Biochemist: This site on a Eubacteriales nicotinate (nicotinamide) nucleotide adenylyltransferase mixes exposed backbone, greasy side chains and charges of both signs. How does a nanobody satisfy the polar groups while covering the hydrophobic ones?

The target is: MERAIVIIGGSFNPPTIAHMMLAEITKKQISANFVLFVPAKISYMMEWKQYQNSDILSDDIRIQALESMENEWLKIERCELDGIVSGTSYDTLNYIKNKYQTQRVYFAIGSDKLDEIPKWYNSEQLLNENKFIVIQRNNDDIQQLIQDSAFLKLHNESFIICDESDDSTQQISSTKVREAMDKGDYDEIKEMVPDSVYQIITNNIDIQKQDE

The starting nanobody is: QVQLVETGGGLVQTGGSLRLSCKASGRTSSIFLMGWFRQAPGKERDFVAKINWSSGSTTYADSVKGRFTISRDNASNMVYLLMNNLKPEDTAVYYCAALDEDDVGAGGGAFRPYWGQGTQVTVSS

A model of the two together, with the target as the first chain:
């Protein structure tokens, strides 16, 4: 049987233990061989030219942090970051199927994205050709959200509702890590990121404080 | 989806003050940055100010520094632009903008912009 791959996209600004837990949960859900983290490219930020490091970590820091999390079943796919693909989910998933020589690709999304899917590039074909693992966000009733949308309802078989809940992912986010970085609360940071990520991002805090 | 609605535009004399407001509604839990842009007739849309939604850190275009102040009220999902010492060159349609950050499941991009409909500000001589 072909290898099965879970795709987890996001900003990873920075990556957190919540991302690691979601990789573990989704890998288990479909008995996948690998999980790919696919970091987003920042290039659409041209209109917001005056963003700062405290808003968005650099590509180099984000990728260093992600690479520190790699293991035998968790890998980083740079195709969006390196501009190899357009950044639409349709193009990213087709690239990954070709690169990894498998059709068994599962895209993990938060339930908060369900109502946006109809507006995604080539959304009908995307749903026809791919499976989605849906993770509960904001106490959403995922089955109800699918049934309430005429478009999503027609593609009900494309969705796999993730069985496991994980209270730690509700308390941990990249936004909370960046808040703790702004406050210099190293203890809070350490509770929310893997040890290797902690070392990478706190080195950047120390450099910035010295420059002020 | 996120919807943005601006209010507070109008006609004001040179040297006057005006306060713009923007209400964010819909699925606002992942809003990362909010800000203001403006577009004068025949010109491209220009950055005015932004605020980091969680930290409150602010950034301003050079042309408005010291005159304009951006602020936020996270509880009501409001962002404000207080404009003091207005000049005729500040005449424009002002747009509220939000940037959404996706921590998980980046369908169609991890950093999504949303725009309001705009509100007219006119500064008379």
């Amino acid at each position: 049987m072909e290898r099965a791959i879970v795709i987890i996209g996001g900003s990873f600004n920075p990556p957190t233990i919540a991302h690691m837990m979601l990789a573990e949960i989704t890998k288990k859900q479909i008995s996948a061989n690998f999980v790919l983290f696919v970091p987003a490219k920042i290039s659409y930020m041209m209109e917001w030219k005056q963003y700062q490091n405290s808003d968005i970590l650099s590509d180099d820091i984000r990728i260093q942090a992600l690479e520190s999390m790699e293991n035998e079943w968790l890998k980083i796919e740079r195709c969006e970051l390196d501009g190899i693909v357009s950044g639409t989910s349709y193009d990213t998933l087709n690239y990954i199927k070709n690169k990894y020589q498998t059709q068994r690709v599962y895209f993990a999304i938060g339930s908060d994205k369900l109502d946006e899917i109809p507006k995604w590039y080539n959304s009908e074909q995307l749903l026809n050709e791919n499976k989605f693992i849906v993770i509960q966000r904001n106490n959403d009733d995922i089955q109800q959200l699918i049934q309430d949308s005429a478009f999503l309802k027609l593609h009900n078989e494309s969705f796999i509702i993730c069985d496991e809940s994980d209270d730690s992912t509700q308390q941990i986010s990249s936004t909370k890590v960046r808040e703790a970085m702004d406050k210099g609360d190293y203890d809070e940071i350490k509770e929310m990121v893997p040890d290797s990520v902690y070392q990478i991002i706190t080195n950047n805090i120390d450099i910035q404080k010295q420059d002020e | 989806q996120v919807q943005l609605v601006e209010t507070g535009g109008g006609l004001v004399q040179t040297g006057g003050s005006l306060r713009l407001s923007c209400k964010a509604s819909g699925r606002t839990s992942s809003i990362f940055l909010m800000g203001w842009f403006r577009q004068a007739p025949g010109k491209e849309r220009d950055f005015v100010a932004k605020i980091n939604w969680s930290s409150g850190s602010t950034t301003y275009a050079d042309s408005v520094k010291g005159r304009f102040t951006i602020s936020r009220d996270n509880a009501s999902n409001m962002v404000y632009l207080l404009m003091n010492n207005l000049k005729p060159e500040d005449t424009a349609v002002y747009y509220c903008a939000a940037l959404d950050e996706d921590d998980v499941g980046a369908g169609g991009g991890a950093f999504r912009p949303y725009w309001g409909q705009g509100t007219q500000v006119t500064v008379s001589s």

Structural biologist: It reaches in with CDR3, while CDR1, CDR2 and the framework meet the surrounding surface. Numbering is sequential along each chain, not by an antibody scheme. None of these binders has been made or tested; structures and binding effects are all predicted.

Biochemist: Will the target be bound less tightly after p.Phe32Leu in CDR1?

Structural biologist: No, more tightly, by prediction. Leucine rests against the target's Ile56 as phenylalanine did, so an aromatic ring seems unnecessary, though that contact doesn't explain the gain. This becomes the parent sequence, on which the next design builds.

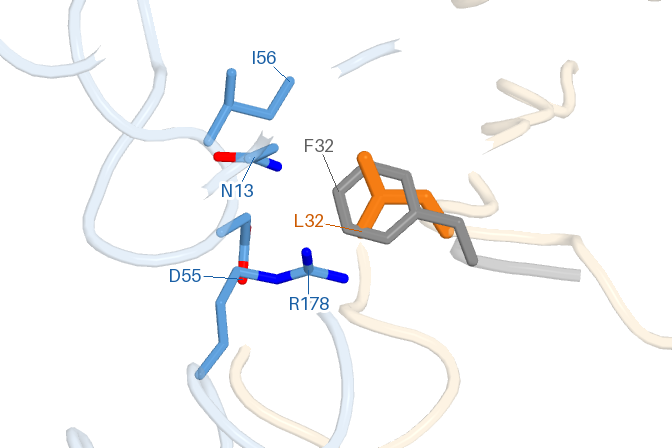
The p.Phe32Leu substitution near target Ile56, with the old side chain gray, the new one orange and target residues blue. Throughout, dashed lines are the polar contacts of just the one model drawn; the discussion ignores those that don't recur across predictions.

Biochemist: Do p.Ser57Arg in CDR2 and p.Gly108Glu in CDR3 tend to improve or spoil binding?

Structural biologist: They are predicted to improve it. Serine had no stable partner, whereas arginine pairs with the target's Asp55 and Asp182 and hydrogen-bonds to its Ser54. Glutamate, replacing a glancing glycine, lies against target Trp120 and hydrogen-bonds to the Tyr121 backbone. Either could be responsible, and both are kept.

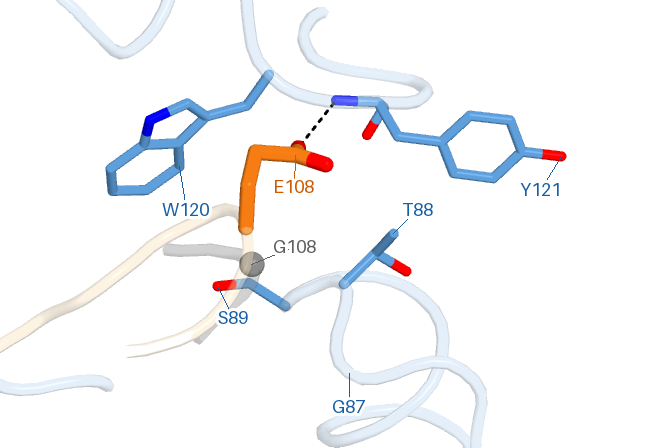
The p.Gly108Glu substitution with target Trp120 and Tyr121.

Biochemist: Should I prioritize p.Leu99Phe, p.Ala106Ser and p.Pro113Thr together in CDR3?

Structural biologist: Yes, predicted binding rises. Phenylalanine extends leucine's hydrophobic contact from target Met45 to Trp48 and Ile56. Threonine trades proline's contact with Met45 for packing and a hydrogen bond with Trp48. Serine only grazes the target, losing alanine's backbone bond to Ser89. All three enter the parent sequence, with their shares unresolved.

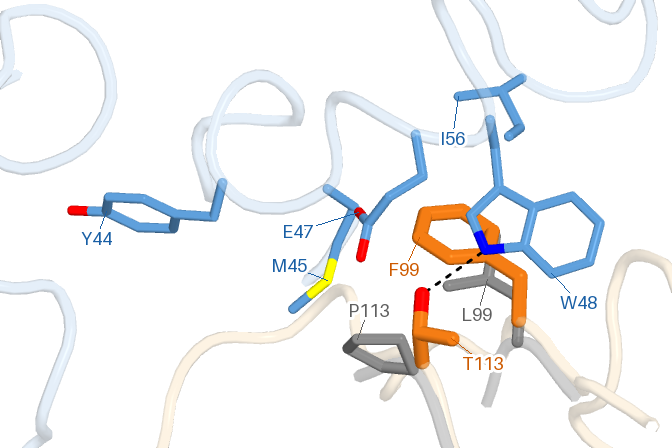
The p.Leu99Phe and p.Pro113Thr substitutions with target Met45, Trp48 and Ile56.

Biochemist: Is the design with p.Leu32Asp and p.Ala110Ser worse than the parent sequence?

Structural biologist: Yes, it is predicted to be worse. Aspartate gains a salt bridge to target Arg178 but gives up Ile56, while serine sits against target Gly10 and Ser11 as alanine did. Stripping water from two more polar groups may cost more than the bridge repays. Neither is kept.

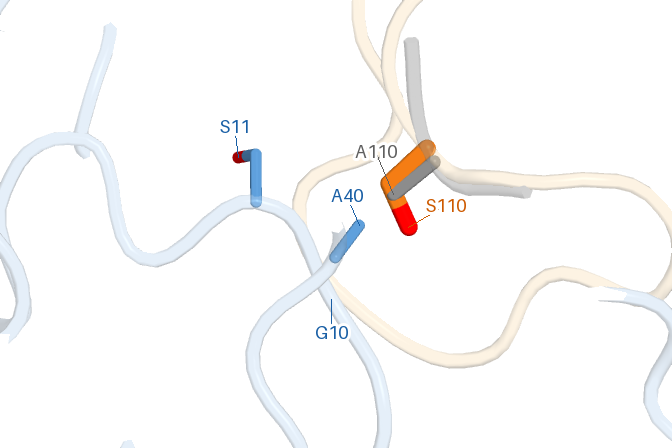
The p.Ala110Ser substitution with target Gly10 and Ser11.

Biochemist: Might p.Val104His, p.Ser106Ile and p.Phe111Ile, all in CDR3, be expected to weaken binding?

Structural biologist: Yes, far poorer binding is expected. Histidine hydrogen-bonds to target Arg137 but loses valine's packing on Ala108 and Ile109. Ile106 wedges among the target's Ile7, Val38 and Leu93, yet Ile111 holds none of phenylalanine's partners, including Ile42 and Arg62. Extra contacts in one place evidently don't ensure a better fit, and the parent sequence stays.

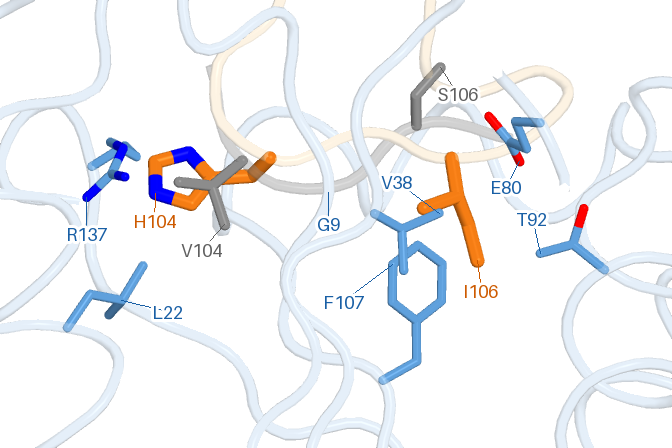
The p.Val104His and p.Ser106Ile substitutions with target Leu22, Val38 and Arg137.

Biochemist: Will the target be bound less tightly after p.Gly35Asn in CDR1 and p.Val104Ile?

Structural biologist: No, the prediction is tighter binding. Glycine only skimmed target Trp48, while asparagine hydrogen-bonds to Tyr51, which the binder's Leu33 now also touches. Isoleucine keeps valine's hydrophobic partners, target Leu22, Ala108 and Ile109, and may fill that space better. The pair joins the parent sequence.

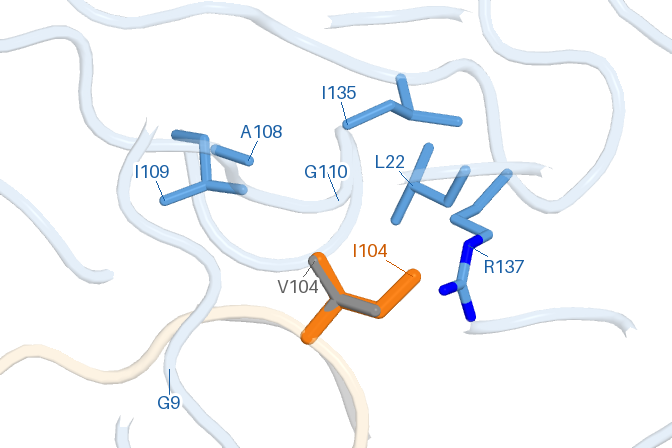
The p.Val104Ile substitution with target Leu22, Ala108 and Ile109.

Biochemist: Do p.Arg57Leu, p.Phe99Met and p.Gly105Val together improve or spoil binding?

Structural biologist: They spoil it badly in the prediction. Leucine cannot keep arginine's salt bridges. Methionine touches target Trp48 instead of Met45, Met46 and Tyr51, phenylalanine's partners in the parent sequence. Valine loses glycine's backbone bond to target Gly9. Any of these could matter, and all are dropped.

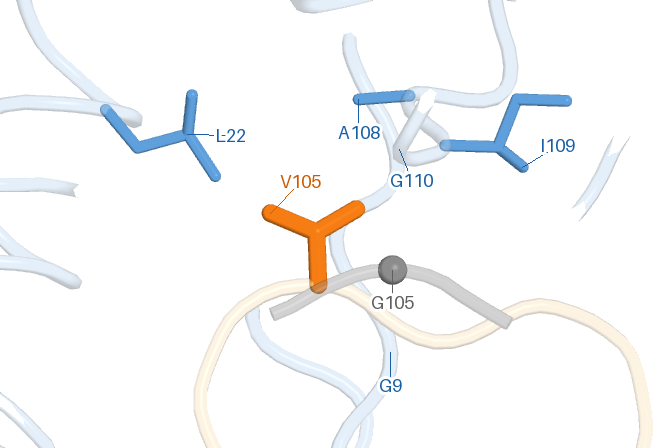
The p.Gly105Val substitution near target Gly9, with the old binder laid onto the new pose.

Biochemist: Should I prioritize p.Gly105Leu with p.Thr113Asn?

Structural biologist: No, deprioritize it; predicted binding falls. Leucine keeps the bond to target Gly9 and reaches Leu22, Ala108 and Ile109, but the binder's Ile104 loses the latter two, suggesting competition for one pocket. Asparagine lacks the hydrogen bond threonine now makes to target Ser43, and the nanobody shifts.

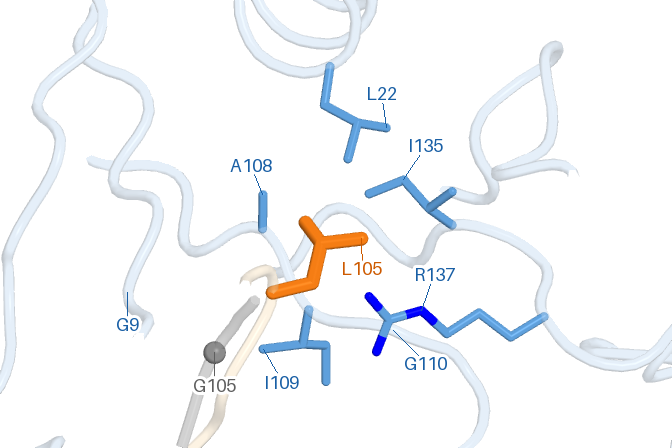
The p.Gly105Leu substitution with target Gly9, Leu22, Ala108 and Ile109.

Biochemist: Is the p.Arg57Leu and p.Asp103Leu design worse than the parent sequence?

Structural biologist: Yes, far worse by prediction, so it is discarded. It removes the charges that paired binder Arg57 with target Asp55 and Asp182, and binder Asp103 with target Arg137. No reliable binding arrangement emerges, so I can't say what the leucines touch.

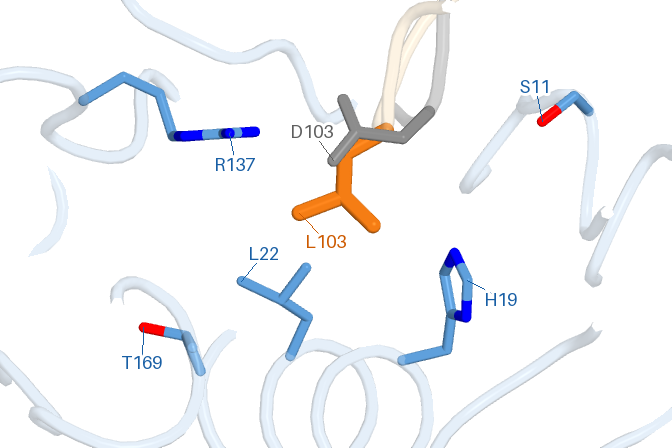
The p.Asp103Leu substitution near target His19 and Arg137.

Biochemist: Might p.Arg57Ser with p.Ser106Ala be expected to bind more poorly?

Structural biologist: No, binding should be similar. Serine forfeits the salt bridges to target Asp55 and Asp182, and alanine, like Ser106, only brushes target Ser89, Phe107 and Trp120. Arginine therefore looks dispensable here, perhaps because exposed salt bridges contribute little. The parent sequence is unchanged.

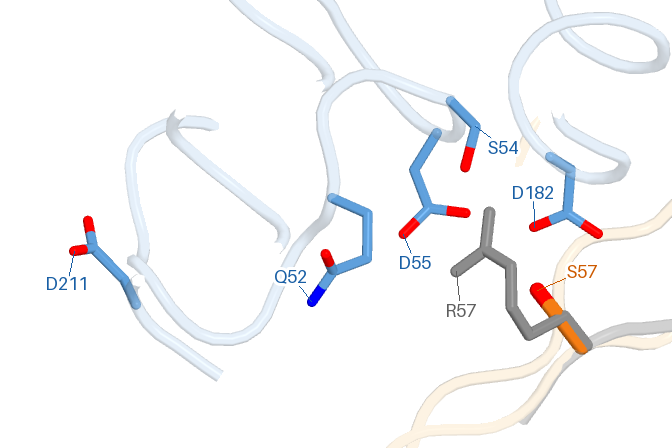
The p.Arg57Ser substitution with target Asp55 and Asp182.

Biochemist: Will the target be bound less tightly after p.Asn52Asp in CDR2?

Structural biologist: Yes, less tightly in the model. Asparagine hydrogen-bonds to target Asp55, whereas aspartate puts a negative charge beside it, and the binder's Lys50 loses its salt bridge to that same residue. Repulsion is the likely cause, so asparagine stays.

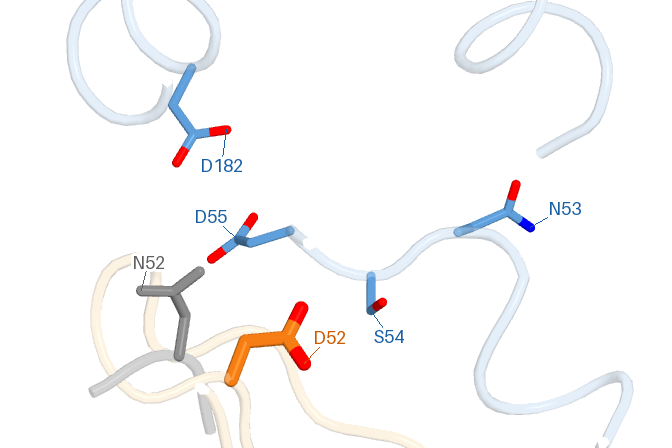
The p.Asn52Asp substitution with target Ser54 and Asp55.

Biochemist: Does p.Ser106Leu alone tend to improve or spoil binding?

Structural biologist: It is predicted to spoil it severely. Serine sat lightly near target Ser89, Phe107 and Trp120; leucine lies against Gly9 instead, and binder Ile104 loses target Ala108. With alanine tolerated and isoleucine part of a much weaker design, I infer there is little room. Serine remains.

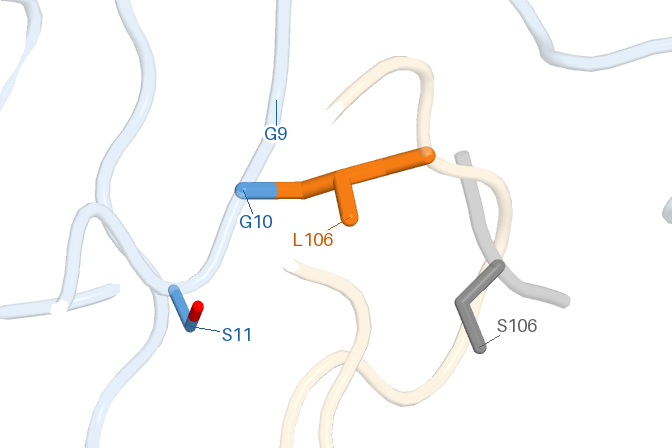
The p.Ser106Leu substitution with target Gly9, Gly10 and Ser11, with the old binder laid onto the new pose.

Biochemist: Should I prioritize p.Asp103Asn with p.Gly105Ala?

Structural biologist: No, predicted binding falls sharply. Asparagine exchanges the salt bridge to target Arg137 for hydrogen bonds with His19 and Ser174. Alanine preserves the backbone bond to target Gly9, but binder Ile104 again loses target Ala108. The missing charge, crowding by the methyl, or both may be responsible.

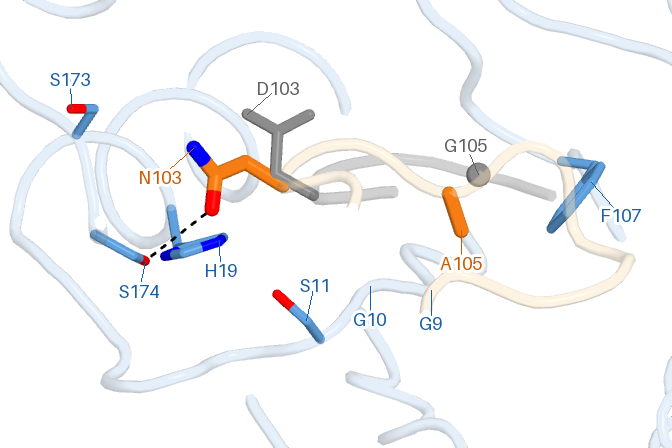
The p.Asp103Asn and p.Gly105Ala substitutions with target Gly9, His19 and Ser174.

Biochemist: Is the design with p.Asn35Gly and p.Phe111Gln worse than the parent sequence?

Structural biologist: Yes, it is predicted to be much worse, and is set aside. Glycine loses the hydrogen bond to target Tyr51. Phenylalanine nestled among target Ser11, Asn13, Ala40, Ile42, Met46 and Arg62; glutamine retains only Ile42, and the nanobody moves. A flexible amide probably replaces that broad ring poorly.

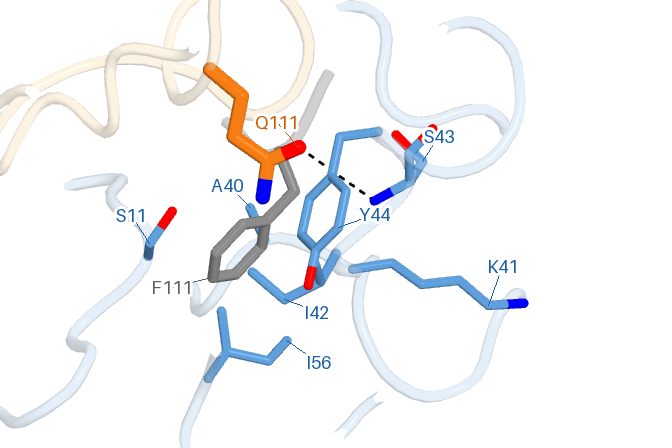
The p.Phe111Gln substitution with target Ser11, Ala40 and Ile42.

Biochemist: Might p.Ala110Val with p.Phe111Asn be expected to bind more poorly?

Structural biologist: Yes, a large loss is expected. Valine leaves alanine's place against target Gly10 and Ser11 and merely skims Ser86 and Gly87. Asparagine finds no lasting partner, and the binder shifts. Added bulk at one position or the missing ring at the next could unseat the loop. Neither carries forward.

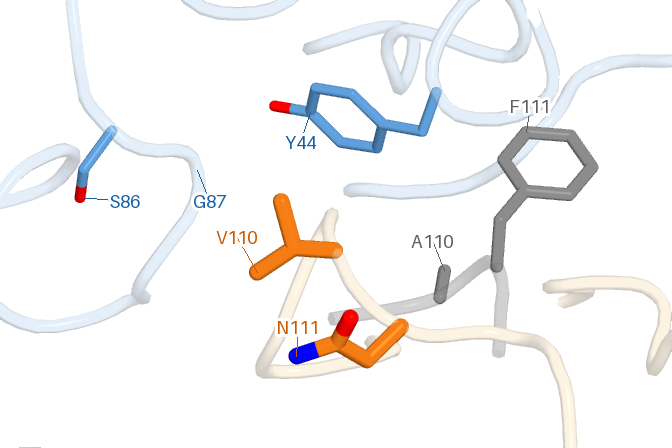
The p.Ala110Val and p.Phe111Asn substitutions with target Tyr44, Ser86 and Gly87, with the old binder laid onto the new pose.

Biochemist: Will the target be bound less tightly after p.Gly107Trp in CDR3?

Structural biologist: Yes, far less tightly, by prediction. Tryptophan contacts target Ser89, Leu93, Phe107 and Trp120, but glycine's backbone bond to Ser89 disappears, as does the one from binder Gly109 to target Gly87. The bulky ring probably pries the loop off those partners, so glycine stays.

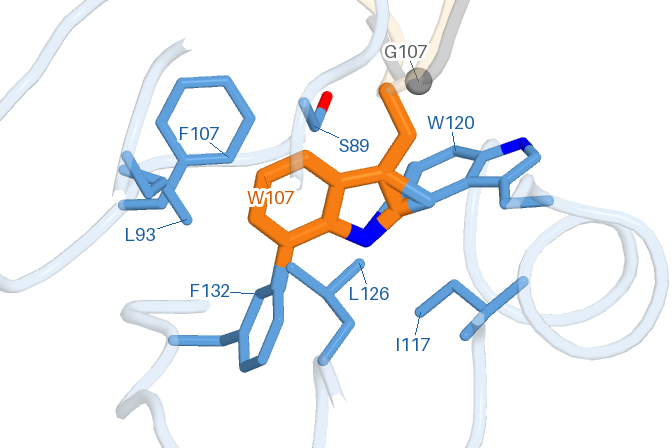
The p.Gly107Trp substitution with target Ser89, Leu93, Phe107 and Trp120.

Biochemist: Do p.Ser106Ala and p.Phe111Gly tend to improve or spoil binding?

Structural biologist: They are predicted to spoil it greatly, and are rejected. Alanine moves onto target Gly9, glycine keeps only a faint touch on Ser11, and the binder repositions. Since the same alanine was tolerated alongside p.Arg57Ser, losing the Phe111 ring is the likelier cause.

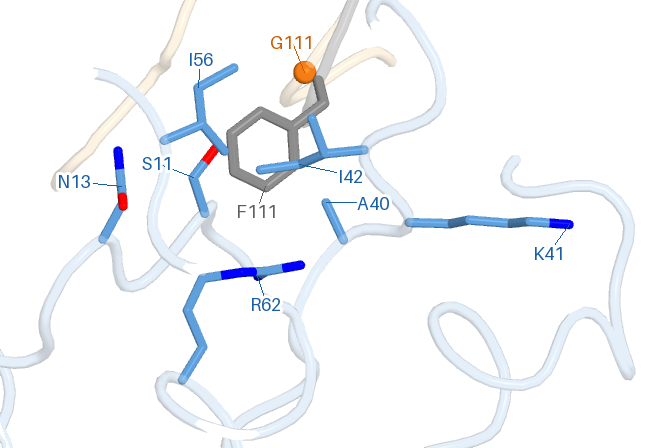
The p.Phe111Gly substitution with target Ser11, Ile42 and Arg62.

Biochemist: Should I prioritize p.Gly107Asn?

Structural biologist: No particular reason; predicted binding is about unchanged. Unlike tryptophan, asparagine preserves glycine's backbone bond to target Ser89. It gains target Trp120 and the Tyr121 backbone, but binder Glu108 loses those very contacts, so the exchange seems to cancel. The parent sequence stands.

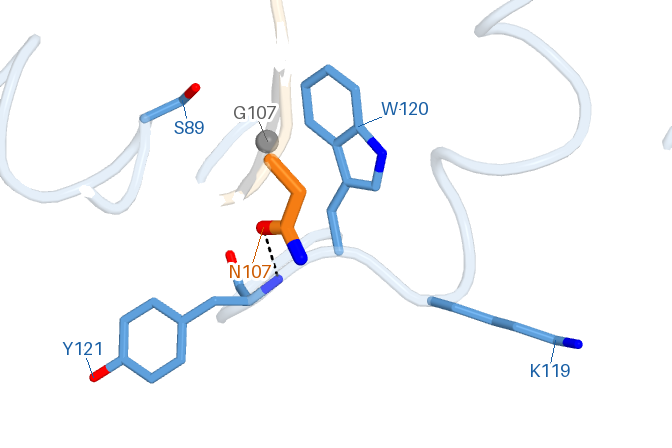
The p.Gly107Asn substitution with target Ser89, Trp120 and Tyr121.

Biochemist: Which design comes out best overall?

Structural biologist: The one carrying p.Phe32Leu, p.Gly35Asn, p.Ser57Arg, p.Leu99Phe, p.Val104Ile, p.Ala106Ser, p.Gly108Glu and p.Pro113Thr. It is predicted to bind far better than the start, with a confidently modelled interface.

Its sequence is: QVQLVETGGGLVQTGGSLRLSCKASGRTSSILLMNWFRQAPGKERDFVAKINWSSGRTTYADSVKGRFTISRDNASNMVYLLMNNLKPEDTAVYYCAAFDEDDIGSGEGAFRTYWGQGTQVTVSS

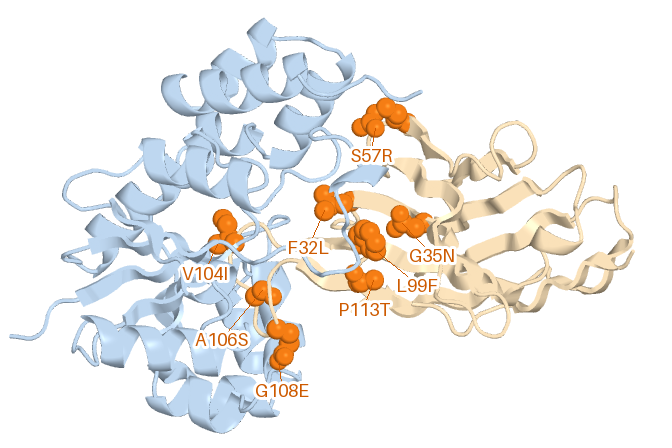
The final complex, target pale blue and binder pale orange, with side chains that differ from the start as orange spheres.

Biochemist: So what does this target want from a binder?

Structural biologist: The predictions favor a closely fitted CDR3. Binder Phe111 fills the pocket around target Ile42, Ile104 meets target Leu22, Ala108 and Ile109, and Phe99 covers target Met45, Met46 and Tyr51. Acidic binder residues 101 to 103 pair with target Arg178, Lys113 and Arg137. Between these anchors, the models prefer small residues at 105, 106 and 110, and glycine or asparagine at 107, where backbone bonding survives.

Outside CDR3, they favor binder Leu32 against target Ile56, Asn35 against target Tyr51, and neutral Asn52 beside target Asp55, while Arg57 appears optional. They argue against an acid at 52 and bulk at 106 or 107. Replacing Phe111, Asp103 or Gly105 also looks unfavorable, though each was only changed alongside other substitutions.